# Shaping a minibinder against a Photobacterium CBM-cenC protein

The surface covered by this 68-residue minibinder was an exposed sheet on a CBM-cenC domain-containing protein from Photobacterium, with a hydrophobic middle and a polar, partly charged rim. All structures here were computed, so every effect on binding is a prediction rather than a measurement.

Target sequence: MSNNLILNGCFTNGFSSWGGDDFSILADPVEGNYAHHNDISGLLFQILECGNTIKKNEHYQLTIKARSEKVDKMEPVLLINAGNNEFNIPCDNPDSHQLNSNWQELKFNFSIEEIEPKITGASIILKNFSDITNISLIKL

Starting binder: MSEEFKRIAKKLRKEAAKKVREKYGDDEITEDDFSVAEFPDGEWVALDKKTGKIVRFRDREEVEKLLQ

Modelled complex:
């Protein structure tokens, strides 16, 4: 069974587990609670409580519902900590997803490279959207 | 991870710690508390995993000055 590494990805508990700019929580009749920013400059992040369970040579998929009238692409970053080093994992397919004014389900694949030493933590950092919700990160 | 990334990250951790200390008066923050990420659009961020504070370096000129 795959565990979801994102906590509170639907914002049912406000911004619990999330950090970032001045987002608001609004409600959509279909998608439920979502994080909203009036500008595309907002940044939202989560330091993953179980990020130390991410393993080298594994693949992870971040799933997000998002929309924006102002940008047509977002490029999340998976930040990995191992020993005293950090590793930025860009998604494998950054150009395959588009945003528009309608809710879009976006899927971003991350391939964890051979990393020494052992992974001790991870964070997801998100930007370039107006509205976002239904966020999950799962091992494939 | 490239040697260039490591060099930039070291300087950004130092600057991020300085900015947080100046803004909040928190002398317990050190540069080693920050982890650094670069976005494909050229923005850099430094995240303090202990406190959840984040510093954004959106200005390419600012980053370039730190590298001199």
């Amino acid at each position: 069974m795959s565990n979801n590494l994102i906590l509170n990805g639907c914002f049912t508990n406000g911004f619990s587990s999330w950090g970032g700019d001045d987002f608001s929580i609004l409600a959509d009749p279909v998608e439920g609670n979502y994080a909203h920013h009036n500008d595309i400059s907002g940044l939202l992040f989560q330091i993953l409580e179980c990020g130390n369970t991410i393993k080298k040579n594994e693949h992870y998929q971040l799933t997000i519902k998002a929309r924006s009238e102002k940008v047509d692409k977002m490029e999340p970053v998976l930040l990995i900590n191992a020993g005293n080093n950090e590793f930025n994992i860009p998604c494998d397919n950054p150009d395959s997803h588009q945003l528009n004014s309608n809710w879009q389900e976006l899927k971003f694949n991350f391939s964890i490279e051979e990393i020494e030493p052992k992974i001790t933590g991870a964070s997801i950092i998100l930007k370039n959207f107006s509205d976002i919700t239904n966020i999950s990160l799962i091992k494939l | 991870m490239s040697e260039e990334f490591k060099r930039i990250a070291k300087k950004l951790r130092k600057e991020a710690a300085k900015k947080v200390r100046e803004k909040y008066g928190d002398d317990e923050i050190t540069e080693d508390d920050f982890s650094v990420a670069e976005f494909p659009d050229g923005e850099w961020v430094a995240l303090d995993k202990k406190t959840g504070k984040i510093v954004r370096f959106r200005d390419r000129e600012e980053v370039e000055k730190l590298l001199q």

At the start, the backbone of binder Val36 and Glu38 hydrogen-bonded to the target strand carrying Glu86 and Asn88. Binder Phe39, Leu47 and Ile54 covered a hydrophobic patch formed by target Leu43, Phe45, Ile47, Val77 and Ile125. Around it, salt bridges joined binder Arg13 to target Glu86, binder Asp41 and Glu43 to target Lys127, and binder Arg56 to target Asp21.

Every change below was made in the binder, and each design was compared with the parent sequence, meaning the best one up to that point.

## Design 1

The changes p.Phe5Trp and p.Phe39Tyr gave a large predicted loss. In the parent sequence, Phe5 on the first helix lay against target Glu86 and Asn88, and Phe39 on the first strand covered target Val77, Ile125 and Lys127. Larger or more polar rings may have fitted poorly, but no reliable complex emerged to show this.

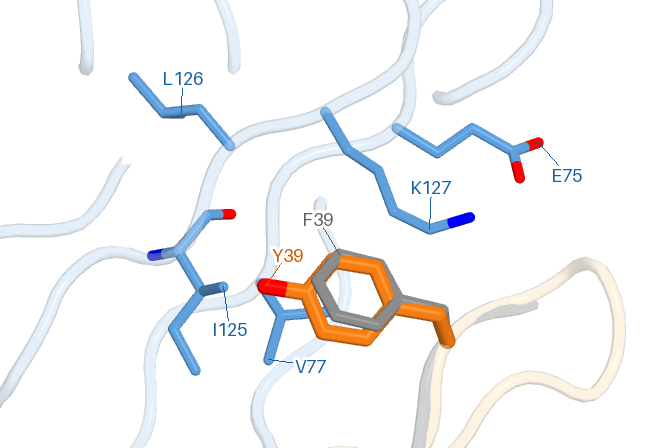
The p.Phe39Tyr change, overlaid on the parent's pose near target Val77, Ile125 and Lys127, with the old side chain gray, the new one orange and target residues blue. Here and below, any dashes link polar atoms that lie close in one sampled model; the text goes by what most predictions agree on, which may be fewer bonds.

## Design 2

With p.Arg13Tyr, p.Val36Leu, p.Glu38Gln and p.Glu43Asn, predicted affinity was far lower. The binder could not be placed with confidence. Arg13 and Glu43 had supplied charges opposite to target Glu86 and Lys127, which neutral replacements could not do. Positions 36 and 38 had bonded through their backbone, so the effect of new side chains there was less clear.

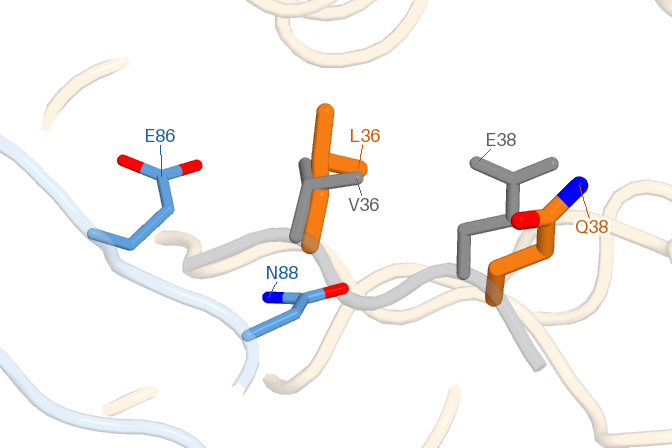
The p.Val36Leu and p.Glu38Gln changes, overlaid on the parent's pose beside target Glu86 and Asn88.

## Design 3

Combining p.Phe5Asn, p.Asp41Arg, p.Val45Ala and p.Leu47Phe was predicted to be strongly deleterious. Position 41, a loop partner of target Lys127, now shared that lysine's positive charge. On the binder's second strand, a rigid ring replaced the leucine over target Phe45 and Ile47. Either could have hurt, though the modelled placement was too uncertain to tell.

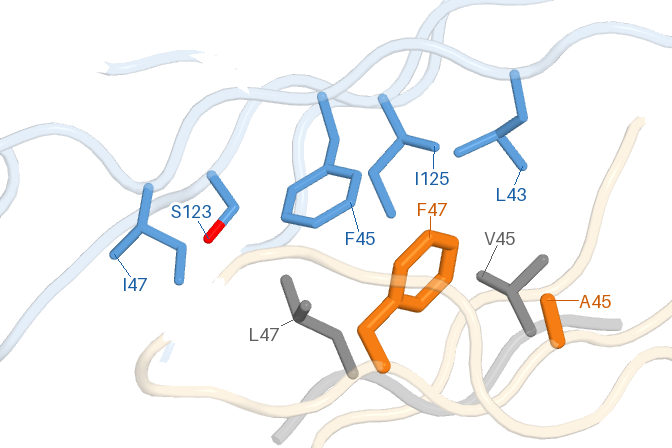
The p.Leu47Phe and p.Val45Ala changes, overlaid on the parent's pose near target Leu43, Phe45, Ile47 and Ile125.

## Design 4

The pair p.Pro40Arg and p.Arg56Trp brought a large predicted loss. The binder shifted to a different pose, in which Arg40 paired with target Glu49, whereas proline had rested on target Glu75. Trp56 found no lasting partner. Losing the third-strand arginine's links to target Asp21, Ser41 and Leu43 may have helped release the original pose.

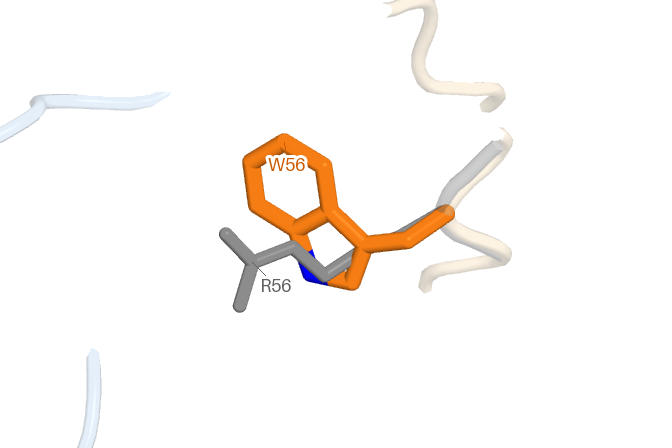
The p.Arg56Trp change, with the old binder overlaid on the new pose and no target residue near enough to draw.

## Design 5

After p.Arg13Lys and p.Pro40Ser, predicted affinity was higher, and this design became the parent sequence. Lys13 preserved the salt bridge to target Glu86. Ser40 hydrogen-bonded to target Glu75 through its backbone and side chain, and binder Phe39 also settled against that glutamate. Serine offers a backbone NH and a hydroxyl that proline lacks, a plausible explanation, although neither change was tested alone.

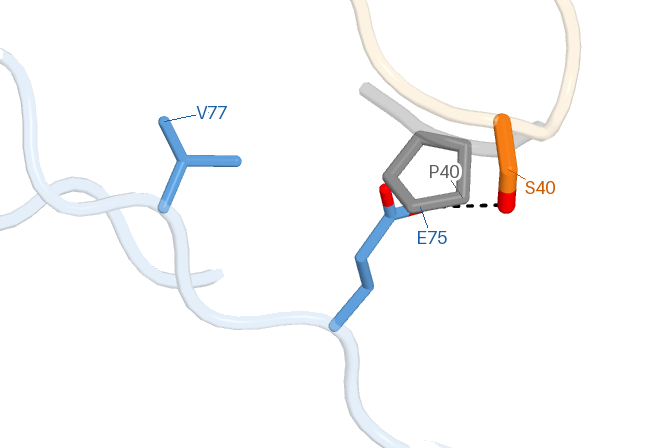
The p.Pro40Ser change beside target Glu75 and Val77.

## Design 6

Introducing p.Ser40His and p.Arg56His made predicted affinity much lower. His40 still hydrogen-bonded to target Glu75, but His56 only leaned on target Leu43, giving up arginine's bonds to Asp21 and Ser41. Binder Val36 also lost its backbone bond to target Asn88. New packing around target Leu43 apparently did not compensate.

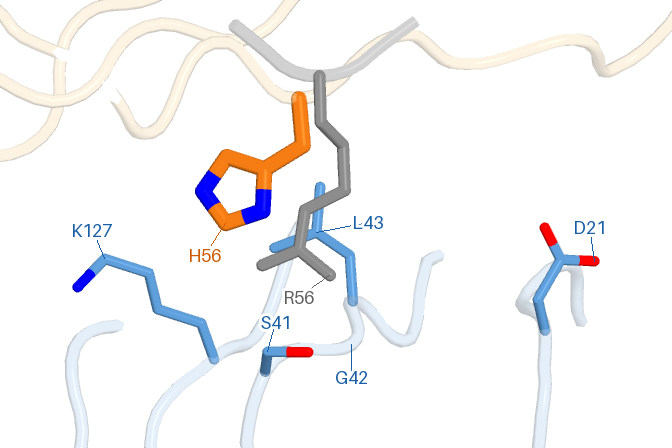
The p.Arg56His change among target Asp21, Ser41, Leu43 and Lys127.

## Design 7

The set p.Phe5Tyr, p.Ser35Gly, p.Phe39Tyr and p.Lys49Arg was predicted to be deleterious. Tyr5 gained a hydrogen bond to target Asn88, but binder Val36 and Glu38 lost their backbone bonds to it. Gly35 only grazed target Leu79 and Glu86, and Tyr39 no longer covered target Ile125. A flexible glycine may have loosened the binder's first strand.

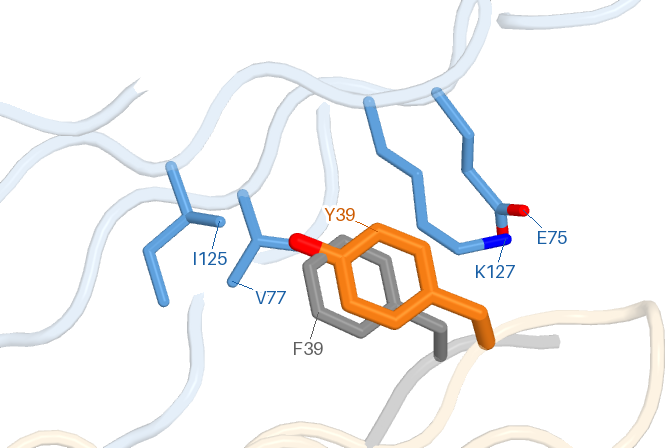
The p.Phe39Tyr change near target Glu75, Val77, Ile125 and Lys127.

## Design 8

With p.Ser35Leu and p.Arg56His, predicted affinity was lower. Leu35 added contact with target Ile47 alongside Leu79, suitable company for a hydrophobic side chain, but gave up serine's hydrogen bond to target Asn81. His56 again lacked bonds to target Asp21 and Ser41, and binder Val36 lost its bond to target Asn88. These polar losses may have outweighed the added packing.

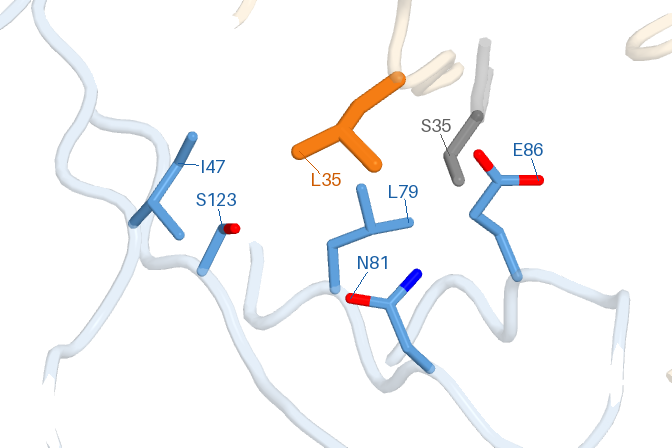
The p.Ser35Leu change among target Ile47, Leu79, Asn81 and Glu86.

## Design 9

Together, p.Lys19Arg, p.Ser35Lys, p.Ser40Pro and p.Arg56Thr produced a large predicted loss. No dependable pose was found. Proline removed the groups that had bonded to target Glu75, threonine could not form a salt bridge with target Asp21, and Lys35 would have brought charge near target Leu79. Position 19 had made no stable contact.

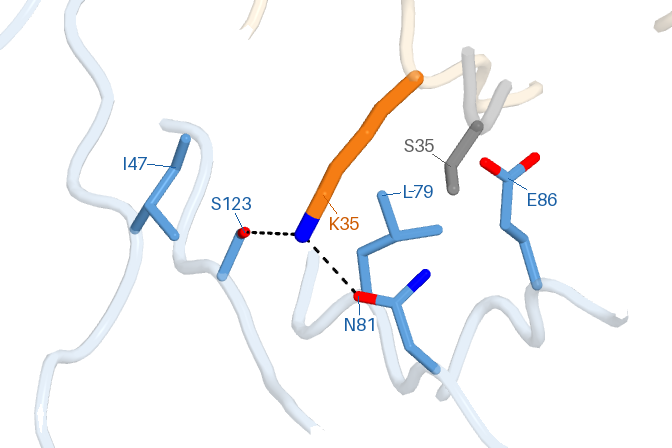
The p.Ser35Lys change near target Ile47, Leu79, Asn81 and Glu86.

## Design 10

Pairing p.Asp48Asn with p.Arg56His was predicted to be strongly deleterious. Position 48 had little contact with the target before or after. His56 reached target Asp21 this time, with a hydrogen bond in place of the salt bridge. That probably weaker link, and the missing backbone bond from binder Val36 to target Asn88, may have contributed.

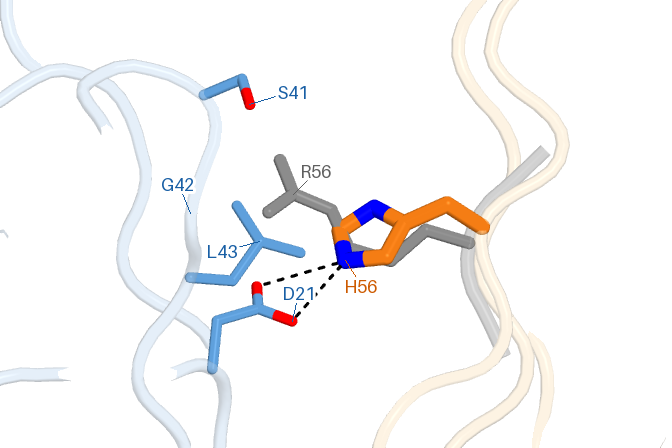
The p.Arg56His change beside target Asp21, Ser41 and Leu43.

## Design 11

For p.Phe5His, p.Glu43Gln, p.Asp48Trp and p.Ile54Trp, predicted affinity was far lower. Gln43 lacked the charge that had paired with target Lys127, and tryptophan may have been too bulky where Ile54 had met target Phe45. Without a trustworthy complex, the effects could not be separated.

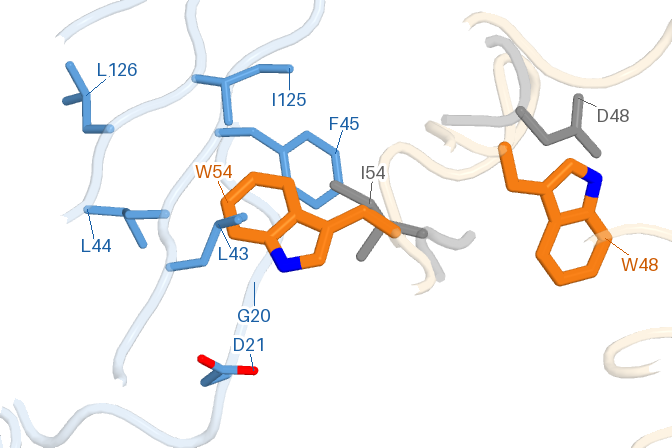
The p.Ile54Trp and p.Asp48Trp changes, overlaid on the parent's pose near target Gly20, Asp21, Leu43 and Phe45.

## Design 12

The changes p.Ile54Val and p.Arg56His led to a large predicted loss. Locally the fit looked reasonable: Val54 lay on target Leu43 and Phe45, and His56 hydrogen-bonded to target Asp21. However, the salt bridge was gone, binder Val36 lost its bond to target Asn88, and binder Leu47 left target Ile47. The contacts only partly explained so large a drop.

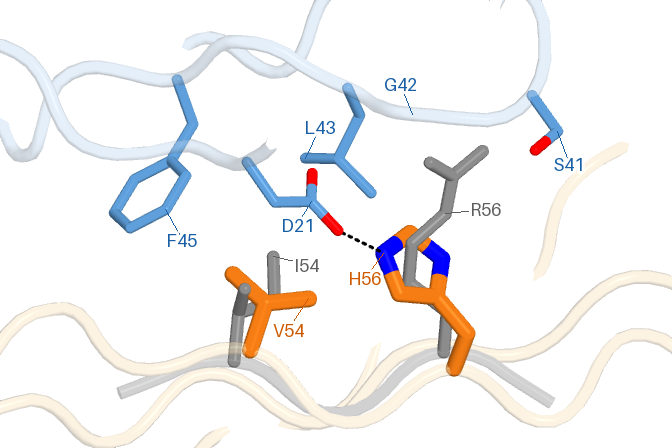
The p.Arg56His and p.Ile54Val changes near target Asp21, Ser41, Leu43 and Phe45.

## Design 13

With p.Ser35Tyr and p.Glu43Trp came a steep predicted loss. The binder had no well-defined placement. Tryptophan removed a charged partner of target Lys127, while tyrosine may have crowded the space that serine had occupied beside target Leu79, Asn81 and Glu86.

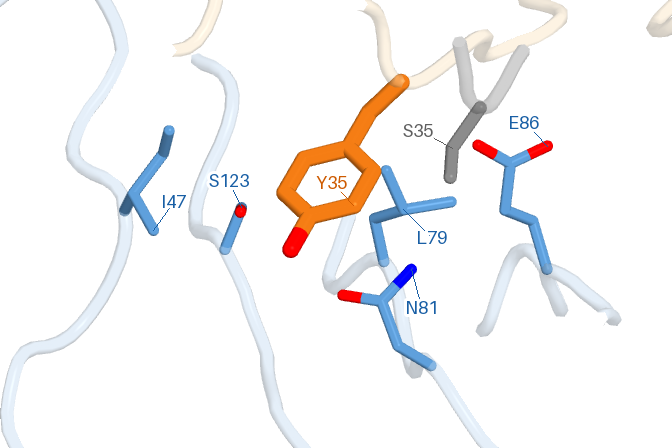
The p.Ser35Tyr change among target Ile47, Leu79, Asn81 and Glu86.

## Design 14

The combination of p.Phe39Met, p.Ser40Glu, p.Asp48Ser and p.Arg58Asp was predicted to be highly deleterious. No convincing pose formed. Judging from the parent sequence's contacts, Glu40 may have repelled target Glu75, and flexible methionine may have covered target Val77 and Ile125 less well than a flat ring. Positions 48 and 58 had only brushed the target.

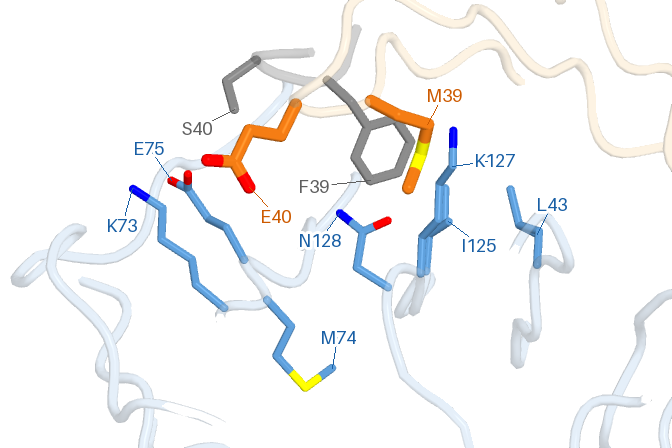
The p.Phe39Met and p.Ser40Glu changes near target Leu43, Glu75, Ile125 and Lys127.

## Design 15

After p.Ser35Tyr, p.Val36His, p.Phe39Lys and p.Leu47Arg, predicted affinity was much lower. Phe39 and Leu47 had covered target Val77, Ile125, Phase45 and Ile47, and both were now positively charged. Burying charge against nonpolar side chains is costly, which may explain why the complex could not be modelled reliably.

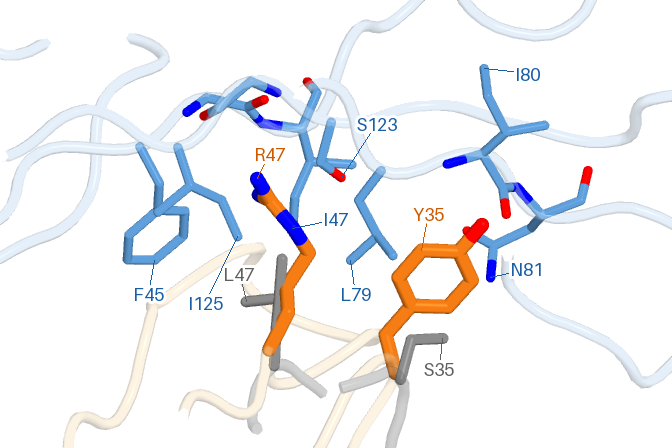
The p.Leu47Arg and p.Ser35Tyr changes, overlaid on the parent's pose near target Phe45, Ile47, Leu79 and Ile125.

## Design 16

Combining p.Ser35Leu, p.Ala37Val, p.Ile54Val and p.Arg56His gave a predicted gain, and this design became the parent sequence. On the first strand, Leu35 lay against target Leu79 and Glu86, while Val37 pressed on target Val77 and Ile125, which alanine had scarcely reached. On the third, Val54 met target Gly20, Asp21 and Phe45, and His56 hydrogen-bonded to Asp21.

Unlike the earlier His56 designs, this one kept the backbone bond between binder Val36 and target Asn88. Valine suits strands and may have filled a gap at position 37, letting the other changes fit. It was the only previously untried change, but Leu35 and Val54 had never been combined either, so the credit belonged to the set.

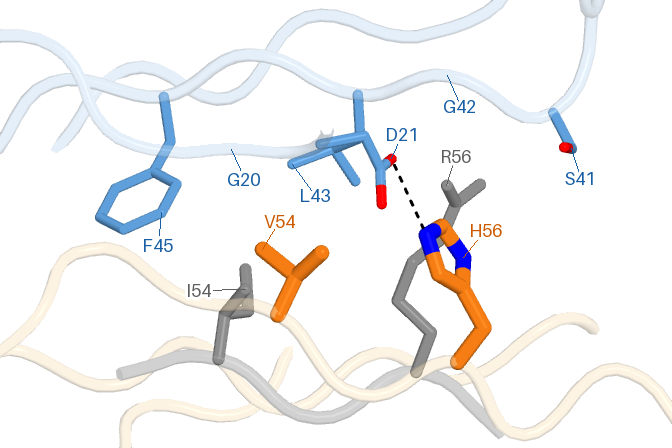
The p.Arg56His and p.Ile54Val changes beside target Gly20, Asp21, Leu43 and Phe45.

## Design 17

The pair p.Gly52Leu and p.Arg58Gln was predicted to be roughly neutral and was not carried forward. Leu52 kept glycine's backbone bond to target Gly20 and added contact with target Phe45. In the loop, Gln58 lost arginine's hydrogen bonds to target Ser41. The effects may have cancelled, or both may have been small.

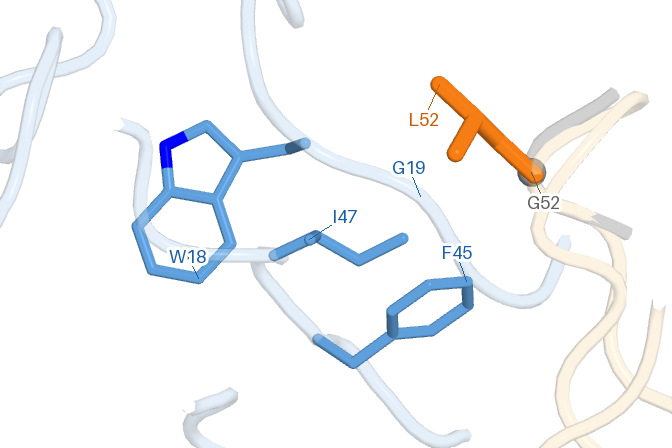
The p.Gly52Leu change near target Trp18, Gly19, Phe45 and Ile47.

## Design 18

With p.Glu43Met and p.Leu47Ser, predicted affinity was far lower. Both changes lay on the second strand: one removed a salt-bridge partner of target Lys127, and the other left a small polar group where leucine had covered target Phe45 and Ile125. Either might explain why the binder's position became uncertain.

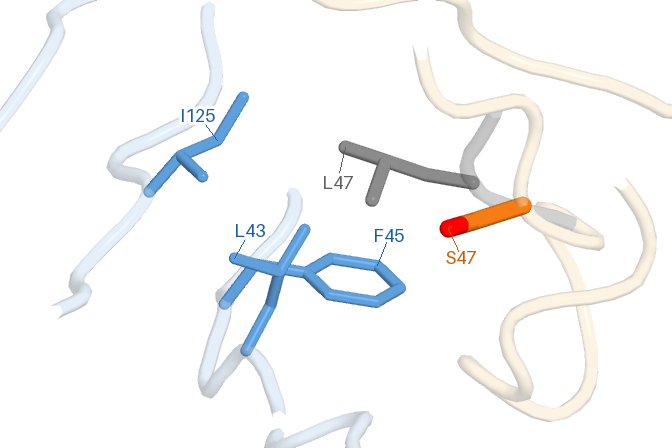
The p.Leu47Ser change near target Leu43, Phe45 and Ile125.

## Design 19

The changes p.Val36Lys and p.Phe39Gln were predicted to be strongly deleterious. No credible pose remained. Phe39 had spanned target Leu43, Glu75, Val77, Ile125 and Lys127, a surface that polar glutamine probably covered poorly. Lysine also favors strands less than valine does, and may have unsettled the backbone pairing with target Glu86 and Asn88.

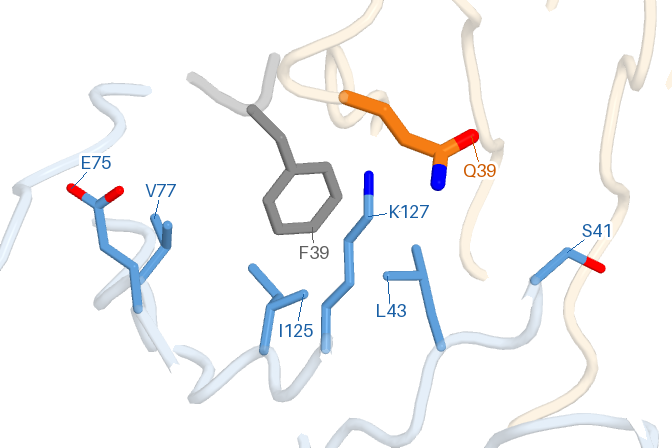
The p.Phe39Gln change among target Leu43, Glu75, Val77, Ile125 and Lys127.

## What this target wants from a binder

Design 16 was the best overall, with higher predicted affinity than the start. It carried p.Arg13Lys, p.Ser35Leu, p.Ala37Val, p.Pro40Ser, p.Ile54Val and p.Arg56His.

Final binder: MSEEFKRIAKKLKKEAAKKVREKYGDDEITEDDFLVVEFSDGEWVALDKKTGKVVHFRDREEVEKLLQ

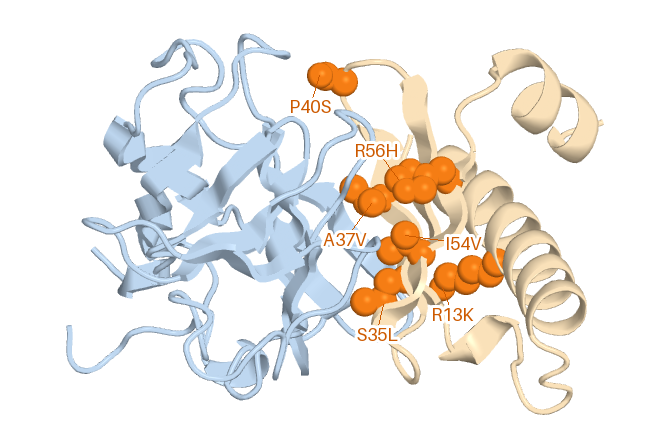
The whole final complex, with the target pale blue, the binder pale orange and side chains that differ from the start as orange spheres.

The predictions favored a binder strand whose backbone, at Val36 and Glu38, paired with target Glu86 and Asn88. Beside it they favored a hydrophobic face: binder Leu35 over target Leu79, binder Val37 and Phe39 over target Val77 and Ile125, and binder Leu47 and Val54 over target Phe45.

At the rim, they favored a positive residue at binder position 13 for target Glu86, a small hydrogen-bond donor at 40 for target Glu75, and acids at 41 and 43 for target Lys127. Target Asp21 was suited by arginine at binder position 56, or by histidine only together with Leu35, Val37 and Val54.

The predictions disfavored designs that put charged, polar or oversized groups on the hydrophobic face, removed the acids facing target Lys127, or lost backbone bonds to target Asn88. Because every design carried several changes, these preferences applied more firmly to combinations than to any single residue.